The site on this archaeal GyrI-like domain-containing protein poses a mixed chemical problem: acidic and polar side chains lie beside tryptophans and a methionine, with an arginine close by. A binder has to cover the nonpolar surface while accommodating both kinds of charge. Every structure here is a modeled complex, and every outcome is a prediction drawn from those models, not a measurement.

Target: MGSAVESVTCCEEMHKAFDAKANGDVQVGELPAITRVTGRVAWYVYQGPYQDISSEGWDVFWRKFATANLKMEGAPGDVYVCGPGCHKEDRQEKMLTILWAPVV

Starting antibody Fv: VH: EVQLVESGGGLVQPGGSLRLSCAASGFTISSFAIHWVRQAPGKGLEWVAAIKVSRGKTYYADSVKGRFTISADTSKNTAYLQMNSLRAEDTAVYYCSRPFYGPFLAVWGQGTLVTVSS VL: DIQMTQSPSSLSASVGDRVTITCRASQDTEGLVAWYQQKPGKAPKLLIYSFNNLQSGVPSRFSGSRSGTDFTLTISSLQPEDFATYYCQQNFDYPYTFGQGTKVEIK

Folding the sequences together gives this model.
Amino acid sequence: MGSAVESVTCCEEMHKAFDAKANGDVQVGELPAITRVTGRVAWYVYQGPYQDISSEGWDVFWRKFATANLKMEGAPGDVYVCGPGCHKEDRQEKMLTILWAPVV
Amino acid sequence: EVQLVESGGGLVQPGGSLRLSCAASGFTISSFAIHWVRQAPGKGLEWVAAIKVSRGKTYYADSVKGRFTISADTSKNTAYLQMNSLRAEDTAVYYCSRPFYGPFLAVWGQGTLVTVSS
Amino acid sequence: DIQMTQSPSSLSASVGDRVTITCRASQDTEGLVAWYQQKPGKAPKLLIYSFNNLQSGVPSRFSGSRSGTDFTLTISSLQPEDFATYYCQQNFDYPYTFGQGTKVEIK
């Protein structure tokens, strides 16, 4: 199912925090505290429409996760850090979601 | 409860047509891919087609290209498999399936039997 | 298209045995391989995804591993309820092809 953390911050601050990693590589380590996800995780910043998270975002996550030869240690999740409510003028292509999985 | 229910299977003559339905409940199909997988009697699983519903992108196995069309109607939360120019080798139980977090097929319907015979 | 060659096609084993089933991909899949269990008259059930991740609710006696393009499903101590047919599937490129299946019979 979905993330344990909902976005409560302005999209501008989230873009400053995550744009450099958007649609890039899977990171391993701790997520920034603002996400409230704790522990060692593999994580990926997806930038794009929410309706594409399952079919596009997670596909990319798993391709990169598999390349890194990681082993998941619990249920994965997503964190919605920049959604439609923050910037009415933002297009769906600018939304930010963090896809993550706990790892050994 | 996340659920998929197939319907529309039956007996059809070679060269005929049939439309299968995959009704979804407990989730909105517009956010997912929907896949069709078939299994001929006594045989293994064969991947048939998929649609990434939000953008309407479709994919087909070579064995069905040009004859089958996968589609979705988001207002009815239902995917379809239109099967034309049916052949005896299309006889199978047809399953629809949805992935979870990625491409791995976690949710399956009960299947619907299509029999192509004279 | 990526072909998945699964072996053996069938096997018989006793309760408590360690069972190993293999799939070989014809091309690199980046480890995007899933394993399914299917019992007669039922839909397939996802067991393992991305070669070594256990799906929720699947007993820990099931495990998966990878060496290059070779993938292995292991049942560490076979139970009576594990009588079924097992399939691998690659989820790297469309079409998402399945292996031919392995029927596990319990003596």

Numbering is sequential along each chain. Binder residues are marked heavy or light, and all others belong to the target. The reference is the best design so far, initially the starting Fv.

## Trial 1: heavy 54, light 92

Isoleucine in place of heavy Ser54 and lysine in place of light Phe92, versus the reference: a large predicted advantage to the reference. The serine hydrogen-bonds to target Asp52, which an isoleucine side chain cannot do. The phenylalanine lies against target Arg63, which might repel lysine. The variant cannot be placed reliably, so both explanations are conjecture.

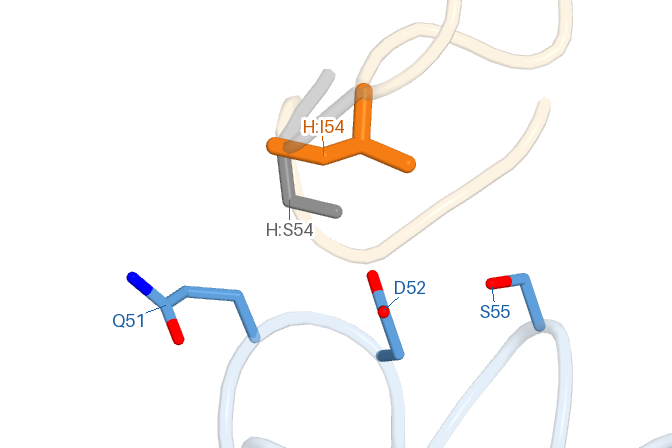
Isoleucine (orange) in place of heavy Ser54 (gray), with target Gln51, Asp52 and Ser55 (blue). The close-ups each come from a single predicted structure, whose polar contacts are dashed; the description keeps to bonds found in a majority of the models.

## Trial 2: heavy 103, light 30 and 52

Lysine goes in place of heavy Pro103, tyrosine in place of light Glu30, and glutamine in place of light Asn52. Predicted direction of binding: upward. Where proline grazed target Asp59, lysine forms a salt bridge and rests against Trp62, though near the positive Arg63. Heavy Tyr101 gains packing with Trp62, while heavy Lys52 loses its Asp59 bridge. Light Tyr30 gives up a hydrogen bond to Thr67, and both new light residues make only marginal contact. The three swaps carry forward, sharing the credit.

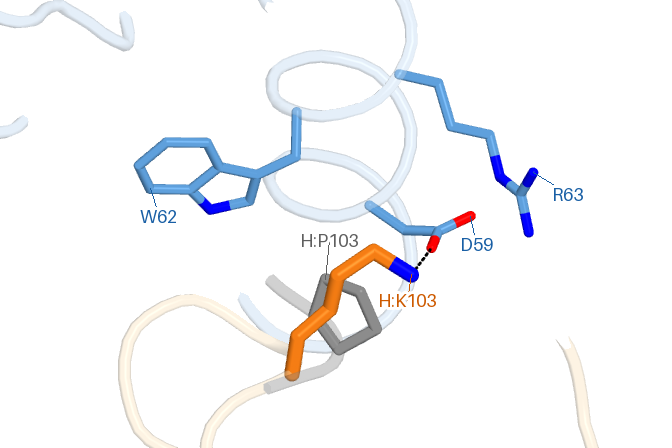
Lysine in place of heavy Pro103, with target Asp59, Trp62 and Arg63.

## Trial 3: light 92

Given aspartate in place of light Phe92, the model expects greatly diminished binding. A salt bridge to target Arg63 replaces the ring's packing and a backbone hydrogen bond. Elsewhere, heavy Phe32 leaves target Ser54 and heavy Lys52 loses its Glu56 bridge. The new charge pair apparently cannot repay these losses.

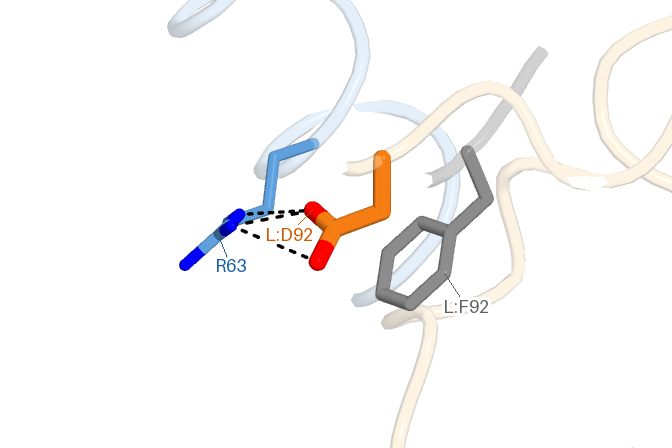
Aspartate in place of light Phe92, with target Arg63.

## Trial 4: heavy 52, light 32 and 92

Introduced together, glutamine in place of heavy Lys52, valine in place of light Leu32 and arginine in place of light Phe92 severely compromise predicted affinity. No dependable pose emerges. Plausible costs are removing the charge paired with target Glu56, shortening the side chain against Trp62, and setting a positive charge beside Arg63.

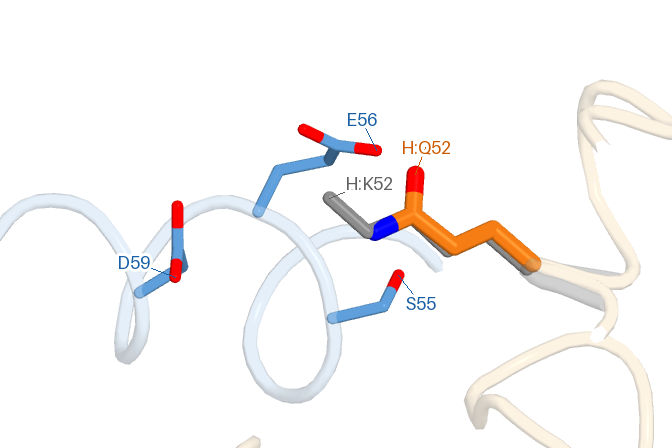
Glutamine in place of heavy Lys52, laid onto the earlier design's pose, with target Ser55, Glu56 and Asp59.

## Trial 5: heavy 33, light 53

With glycine in place of heavy Ala33 and histidine in place of light Asn53, modeled engagement likely fades. Histidine meets target Met72 as asparagine did, while glycine loses a faint touch on Ser55. Contacts elsewhere shift both ways: heavy Lys52 regains Asp59, but light Ser50 leaves Trp62. No clear cause stands out.

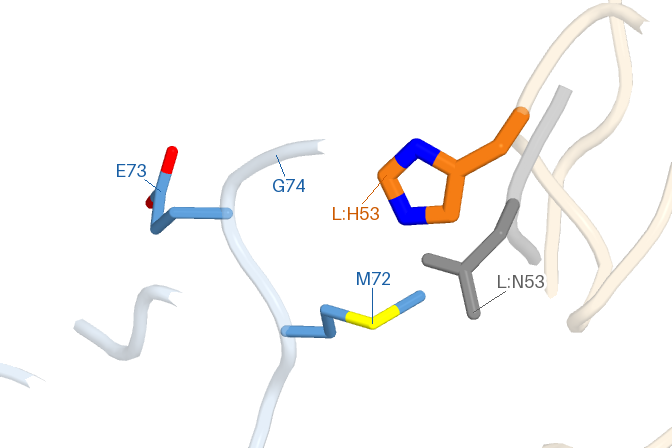
Histidine in place of light Asn53, with target Met72, Glu73 and Gly74.

## Trial 6: light 52

Glutamate in place of light Gln52, versus the reference: a predicted tie. A glancing contact with target Lys71 becomes a salt bridge, perhaps one whose attraction only offsets the cost of drawing two charges away from water. Glutamine stays.

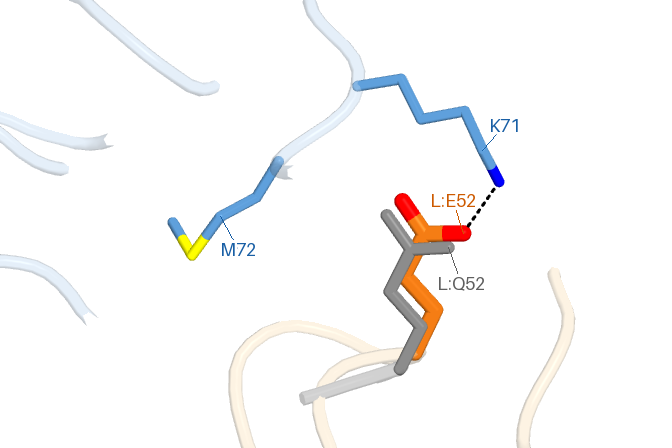
Glutamate in place of light Gln52, with target Lys71 and Met72.

## Trial 7: light 92

Glutamine goes in place of light Phe92. Expected direction of binding: downward. Glutamine only brushes target Arg63, without the earlier packing or backbone hydrogen bond. Since a neutral replacement also loses, the missing ring seems to matter apart from any charge.

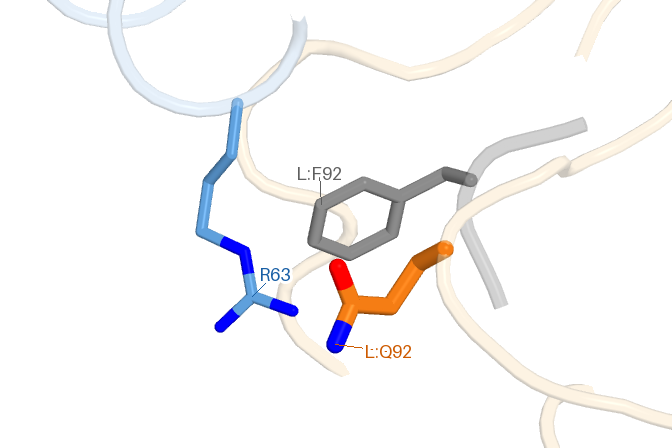
Glutamine in place of light Phe92, with target Arg63.

## Trial 8: heavy 32, 101 and 104

Given tryptophan in place of heavy Phe32, glutamine in place of heavy Tyr101 and asparagine in place of heavy Phe104, the model expects much weaker binding. In the reference, heavy Tyr101 nestles against target Trp58, Trp62 and Pro76, heavy Phe104 also meets Trp62, and heavy Phe32 covers target Ser54. Stripping two rings from the tryptophan patch is a likely cause, but the variant's placement is uncertain and no swap is isolated.

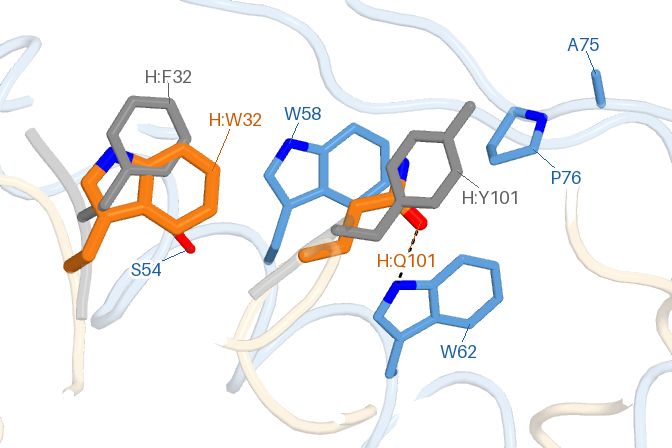
Glutamine in place of heavy Tyr101 and tryptophan in place of heavy Phe32, with target Ser54, Trp58, Trp62 and Pro76.

## Trial 9: heavy 54

Introduced alone, phenylalanine in place of heavy Ser54 improves predicted affinity. The hydrogen bond to target Asp52 goes, but the ring spreads across Pro49, Gln51 and Asp52. Heavy Lys52 also recovers its Asp59 bridge, and light Gln52 hydrogen-bonds to the Met72 backbone. Broad packing appears worth more here than a small polar contact. This variant becomes the reference.

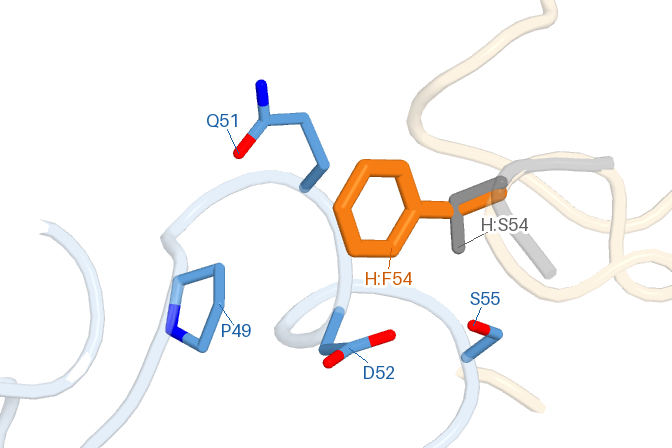
Phenylalanine in place of heavy Ser54, with target Pro49, Gln51, Asp52 and Ser55.

## Trial 10: heavy 52, light 49

With tyrosine in place of heavy Lys52 and valine in place of light Tyr49, computed engagement likely fades sharply. The new tyrosine still meets target Ser55 but cannot reproduce lysine's salt bridges to Glu56 and Asp59. Valine, at a framework position, loses the packing against Pro76 and only skims Met72. Either loss could account for the drop.

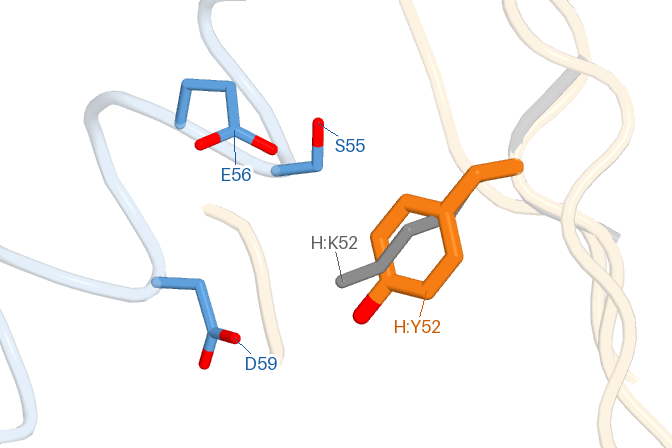
Tyrosine in place of heavy Lys52, with target Ser55, Glu56 and Asp59.

## Trial 11: light 92

Aspartate in place of light Phe92, versus the present reference: predicted advantage to the reference. This time aspartate finds no stable partner. The backbone hydrogen bond to target Arg63 disappears, and light Tyr30 leaves Thr67. Phenylalanine may therefore help hold its loop where the backbone can bond.

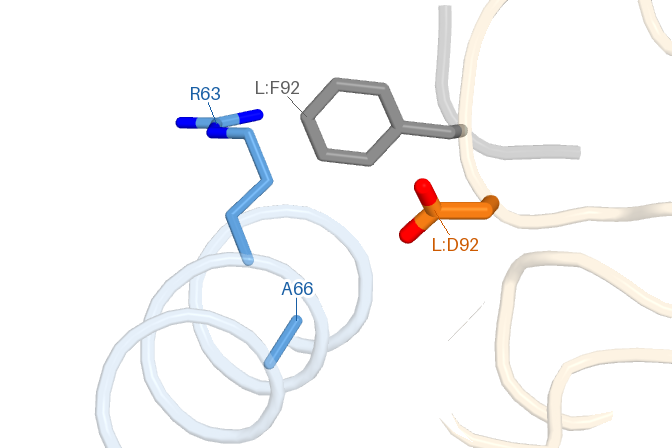
Aspartate in place of light Phe92, with target Arg63 and Ala66.

## Trial 12: heavy 52 and 54

Tyrosine goes in place of heavy Lys52, and glutamine in place of heavy Phe54. Predicted direction of binding: steeply downward. The variant has no trustworthy pose. It lacks both the charge that paired with target Glu56 and Asp59 and the ring that reached Pro49, which probably undermines this loop's hold.

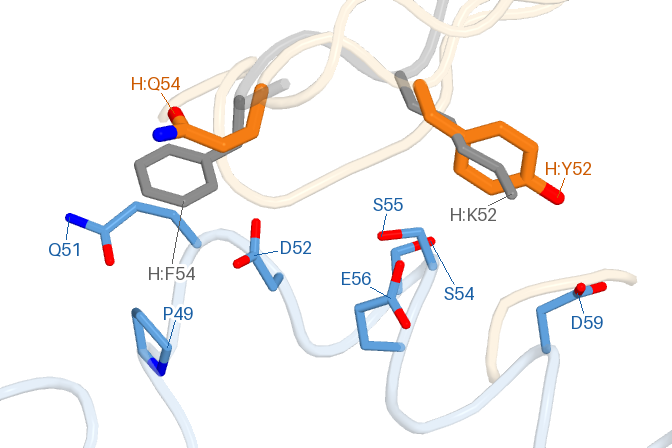
Tyrosine in place of heavy Lys52 and glutamine in place of heavy Phe54, with target Pro49, Gln51, Asp52, Glu56 and Asp59.

## Trial 13: heavy 103, light 50

Given serine in place of heavy Lys103 and alanine in place of light Ser50, the model expects improved binding. Heavy Ser103 makes no lasting contact, shedding both the salt bridge to target Asp59 and the like-charge approach to Arg63. Light Ala50 sits against Met72, where its predecessor met Trp62. Heavy Ser31 gains contacts with target Gln51 and Ser54, and heavy Tyr101 reaches Gly77, though it and heavy Phe104 lose packing with Trp62. Relieved repulsion or a better nonpolar fit could explain the gain. Both swaps carry forward.

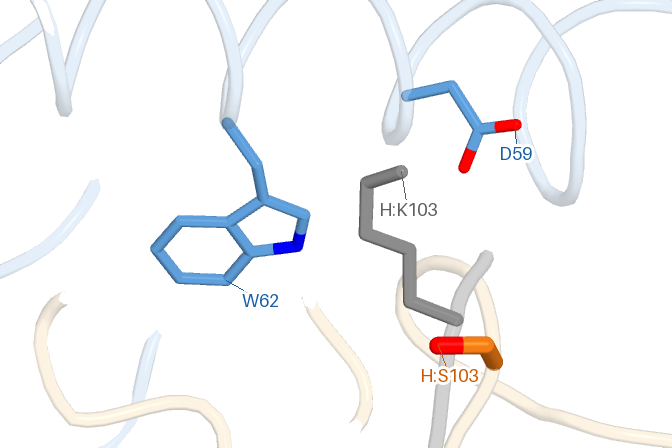
Serine in place of heavy Lys103, with target Asp59 and Trp62.

## Trial 14: heavy 54 and 55

Introduced together, tyrosine in place of heavy Phe54 and lysine in place of heavy Arg55 conserve predicted affinity. The ring still covers target Pro49, Gln51 and Asp52, and the positive charge still pairs with Asp52. Side-chain class seems to matter more than exact identity. The reference stands.

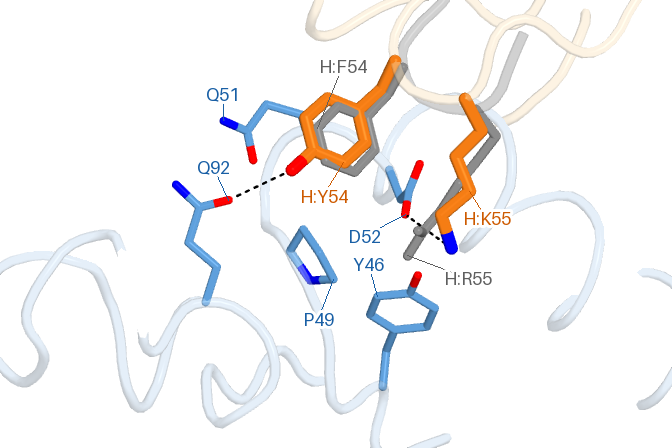
Tyrosine in place of heavy Phe54 and lysine in place of heavy Arg55, with target Tyr46, Pro49, Gln51 and Asp52.

## Trial 15: heavy 33 and 54

With asparagine in place of heavy Ala33 and glutamine in place of heavy Phe54, modeled engagement likely weakens. Asparagine fits more closely against target Ser55, but glutamine loses Pro49 and scarcely reaches Gln51 and Asp52. Heavy Ser31 and heavy Gly102 lose backbone hydrogen bonds to target Ser54, and heavy Lys57 loses its Glu56 bridge. This fits a preference for the ring, although asparagine may share the blame.

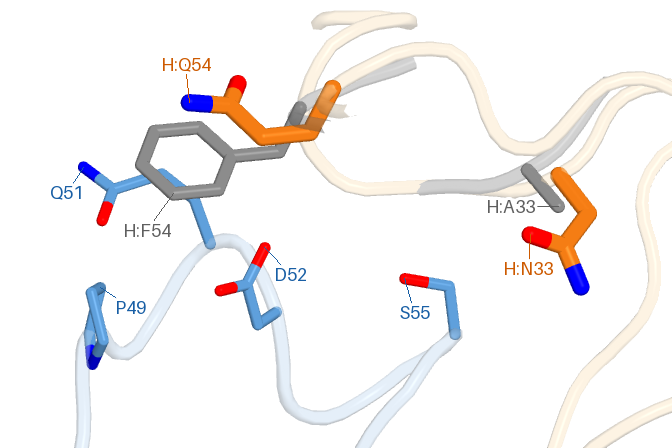
Glutamine in place of heavy Phe54 and asparagine in place of heavy Ala33, with target Pro49, Gln51, Asp52 and Ser55.

## Trial 16: heavy 32

Proline in place of heavy Phe32, versus the reference: a tie in predicted binding. Contact with target Ser54 thins, and heavy Gly102 loses its backbone hydrogen bond there, suggesting that neither interaction is essential. Phenylalanine stays.

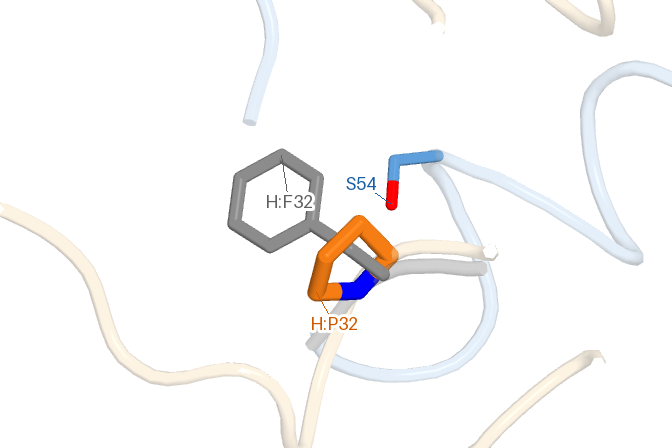
Proline in place of heavy Phe32, with target Ser54.

## Trial 17: heavy 100

Isoleucine goes in place of heavy Phe100. Expected change in binding: essentially none. Neither side chain holds a steady contact with the target, which may explain the tolerance, although heavy Tyr101 slips off Gly77. The swap is not kept.

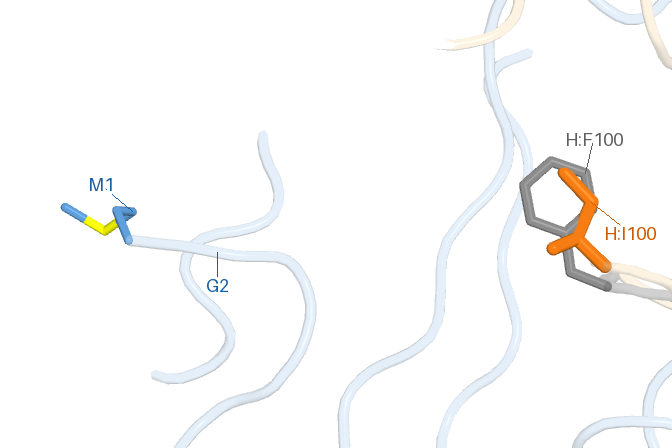
Isoleucine in place of heavy Phe100, with target Met1 and Gly2.

## The resulting design

The best design comes from trial 13 and is predicted to bind far better than the start, with moderate confidence in its modeled interface. It carries phenylalanine in place of heavy Ser54, serine in place of heavy Pro103, tyrosine in place of light Glu30, alanine in place of light Ser50 and glutamine in place of light Asn52.

Final sequence: VH: EVQLVESGGGLVQPGGSLRLSCAASGFTISSFAIHWVRQAPGKGLEWVAAIKVFRGKTYYADSVKGRFTISADTSKNTAYLQMNSLRAEDTAVYYCSRPFYGSFLAVWGQGTLVTVSS VL: DIQMTQSPSSLSASVGDRVTITCRASQDTYGLVAWYQQKPGKAPKLLIYAFQNLQSGVPSRFSGSRSGTDFTLTISSLQPEDFATYYCQQNFDYPYTFGQGTKVEIK

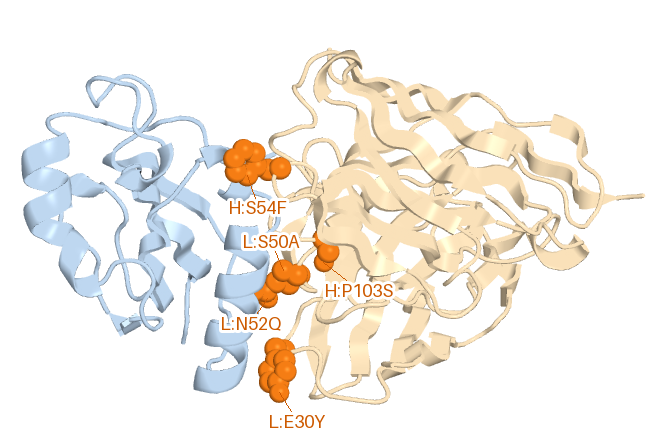
The whole final complex, with the target pale blue, the binder pale orange and side chains that differ from the start as orange spheres.

The predictions favor positive side chains facing the target's acids: heavy Lys52 with Glu56 and Asp59, heavy Lys57 with Glu56, and arginine or lysine at heavy 55 with Asp52. They also favor rings at heavy 54 over Pro49 and Gln51, and at light 92 against Arg63, the two preferences best supported by single swaps. Heavy Tyr101 and light Leu32 cover the tryptophan patch and look worth keeping, though they, like heavy Lys52, are only ever replaced alongside other swaps. Small residues at heavy 103 and light 50 are favored as a pair, while heavy 32, heavy 100 and light 52 each tolerate a substitution.

The predictions argue against polar or charged residues at light 92, removing the charge at heavy 52, and trading the rings at heavy 54 or heavy 101 for glutamine. An added salt bridge does not by itself bring a predicted gain, especially when it displaces an aromatic contact.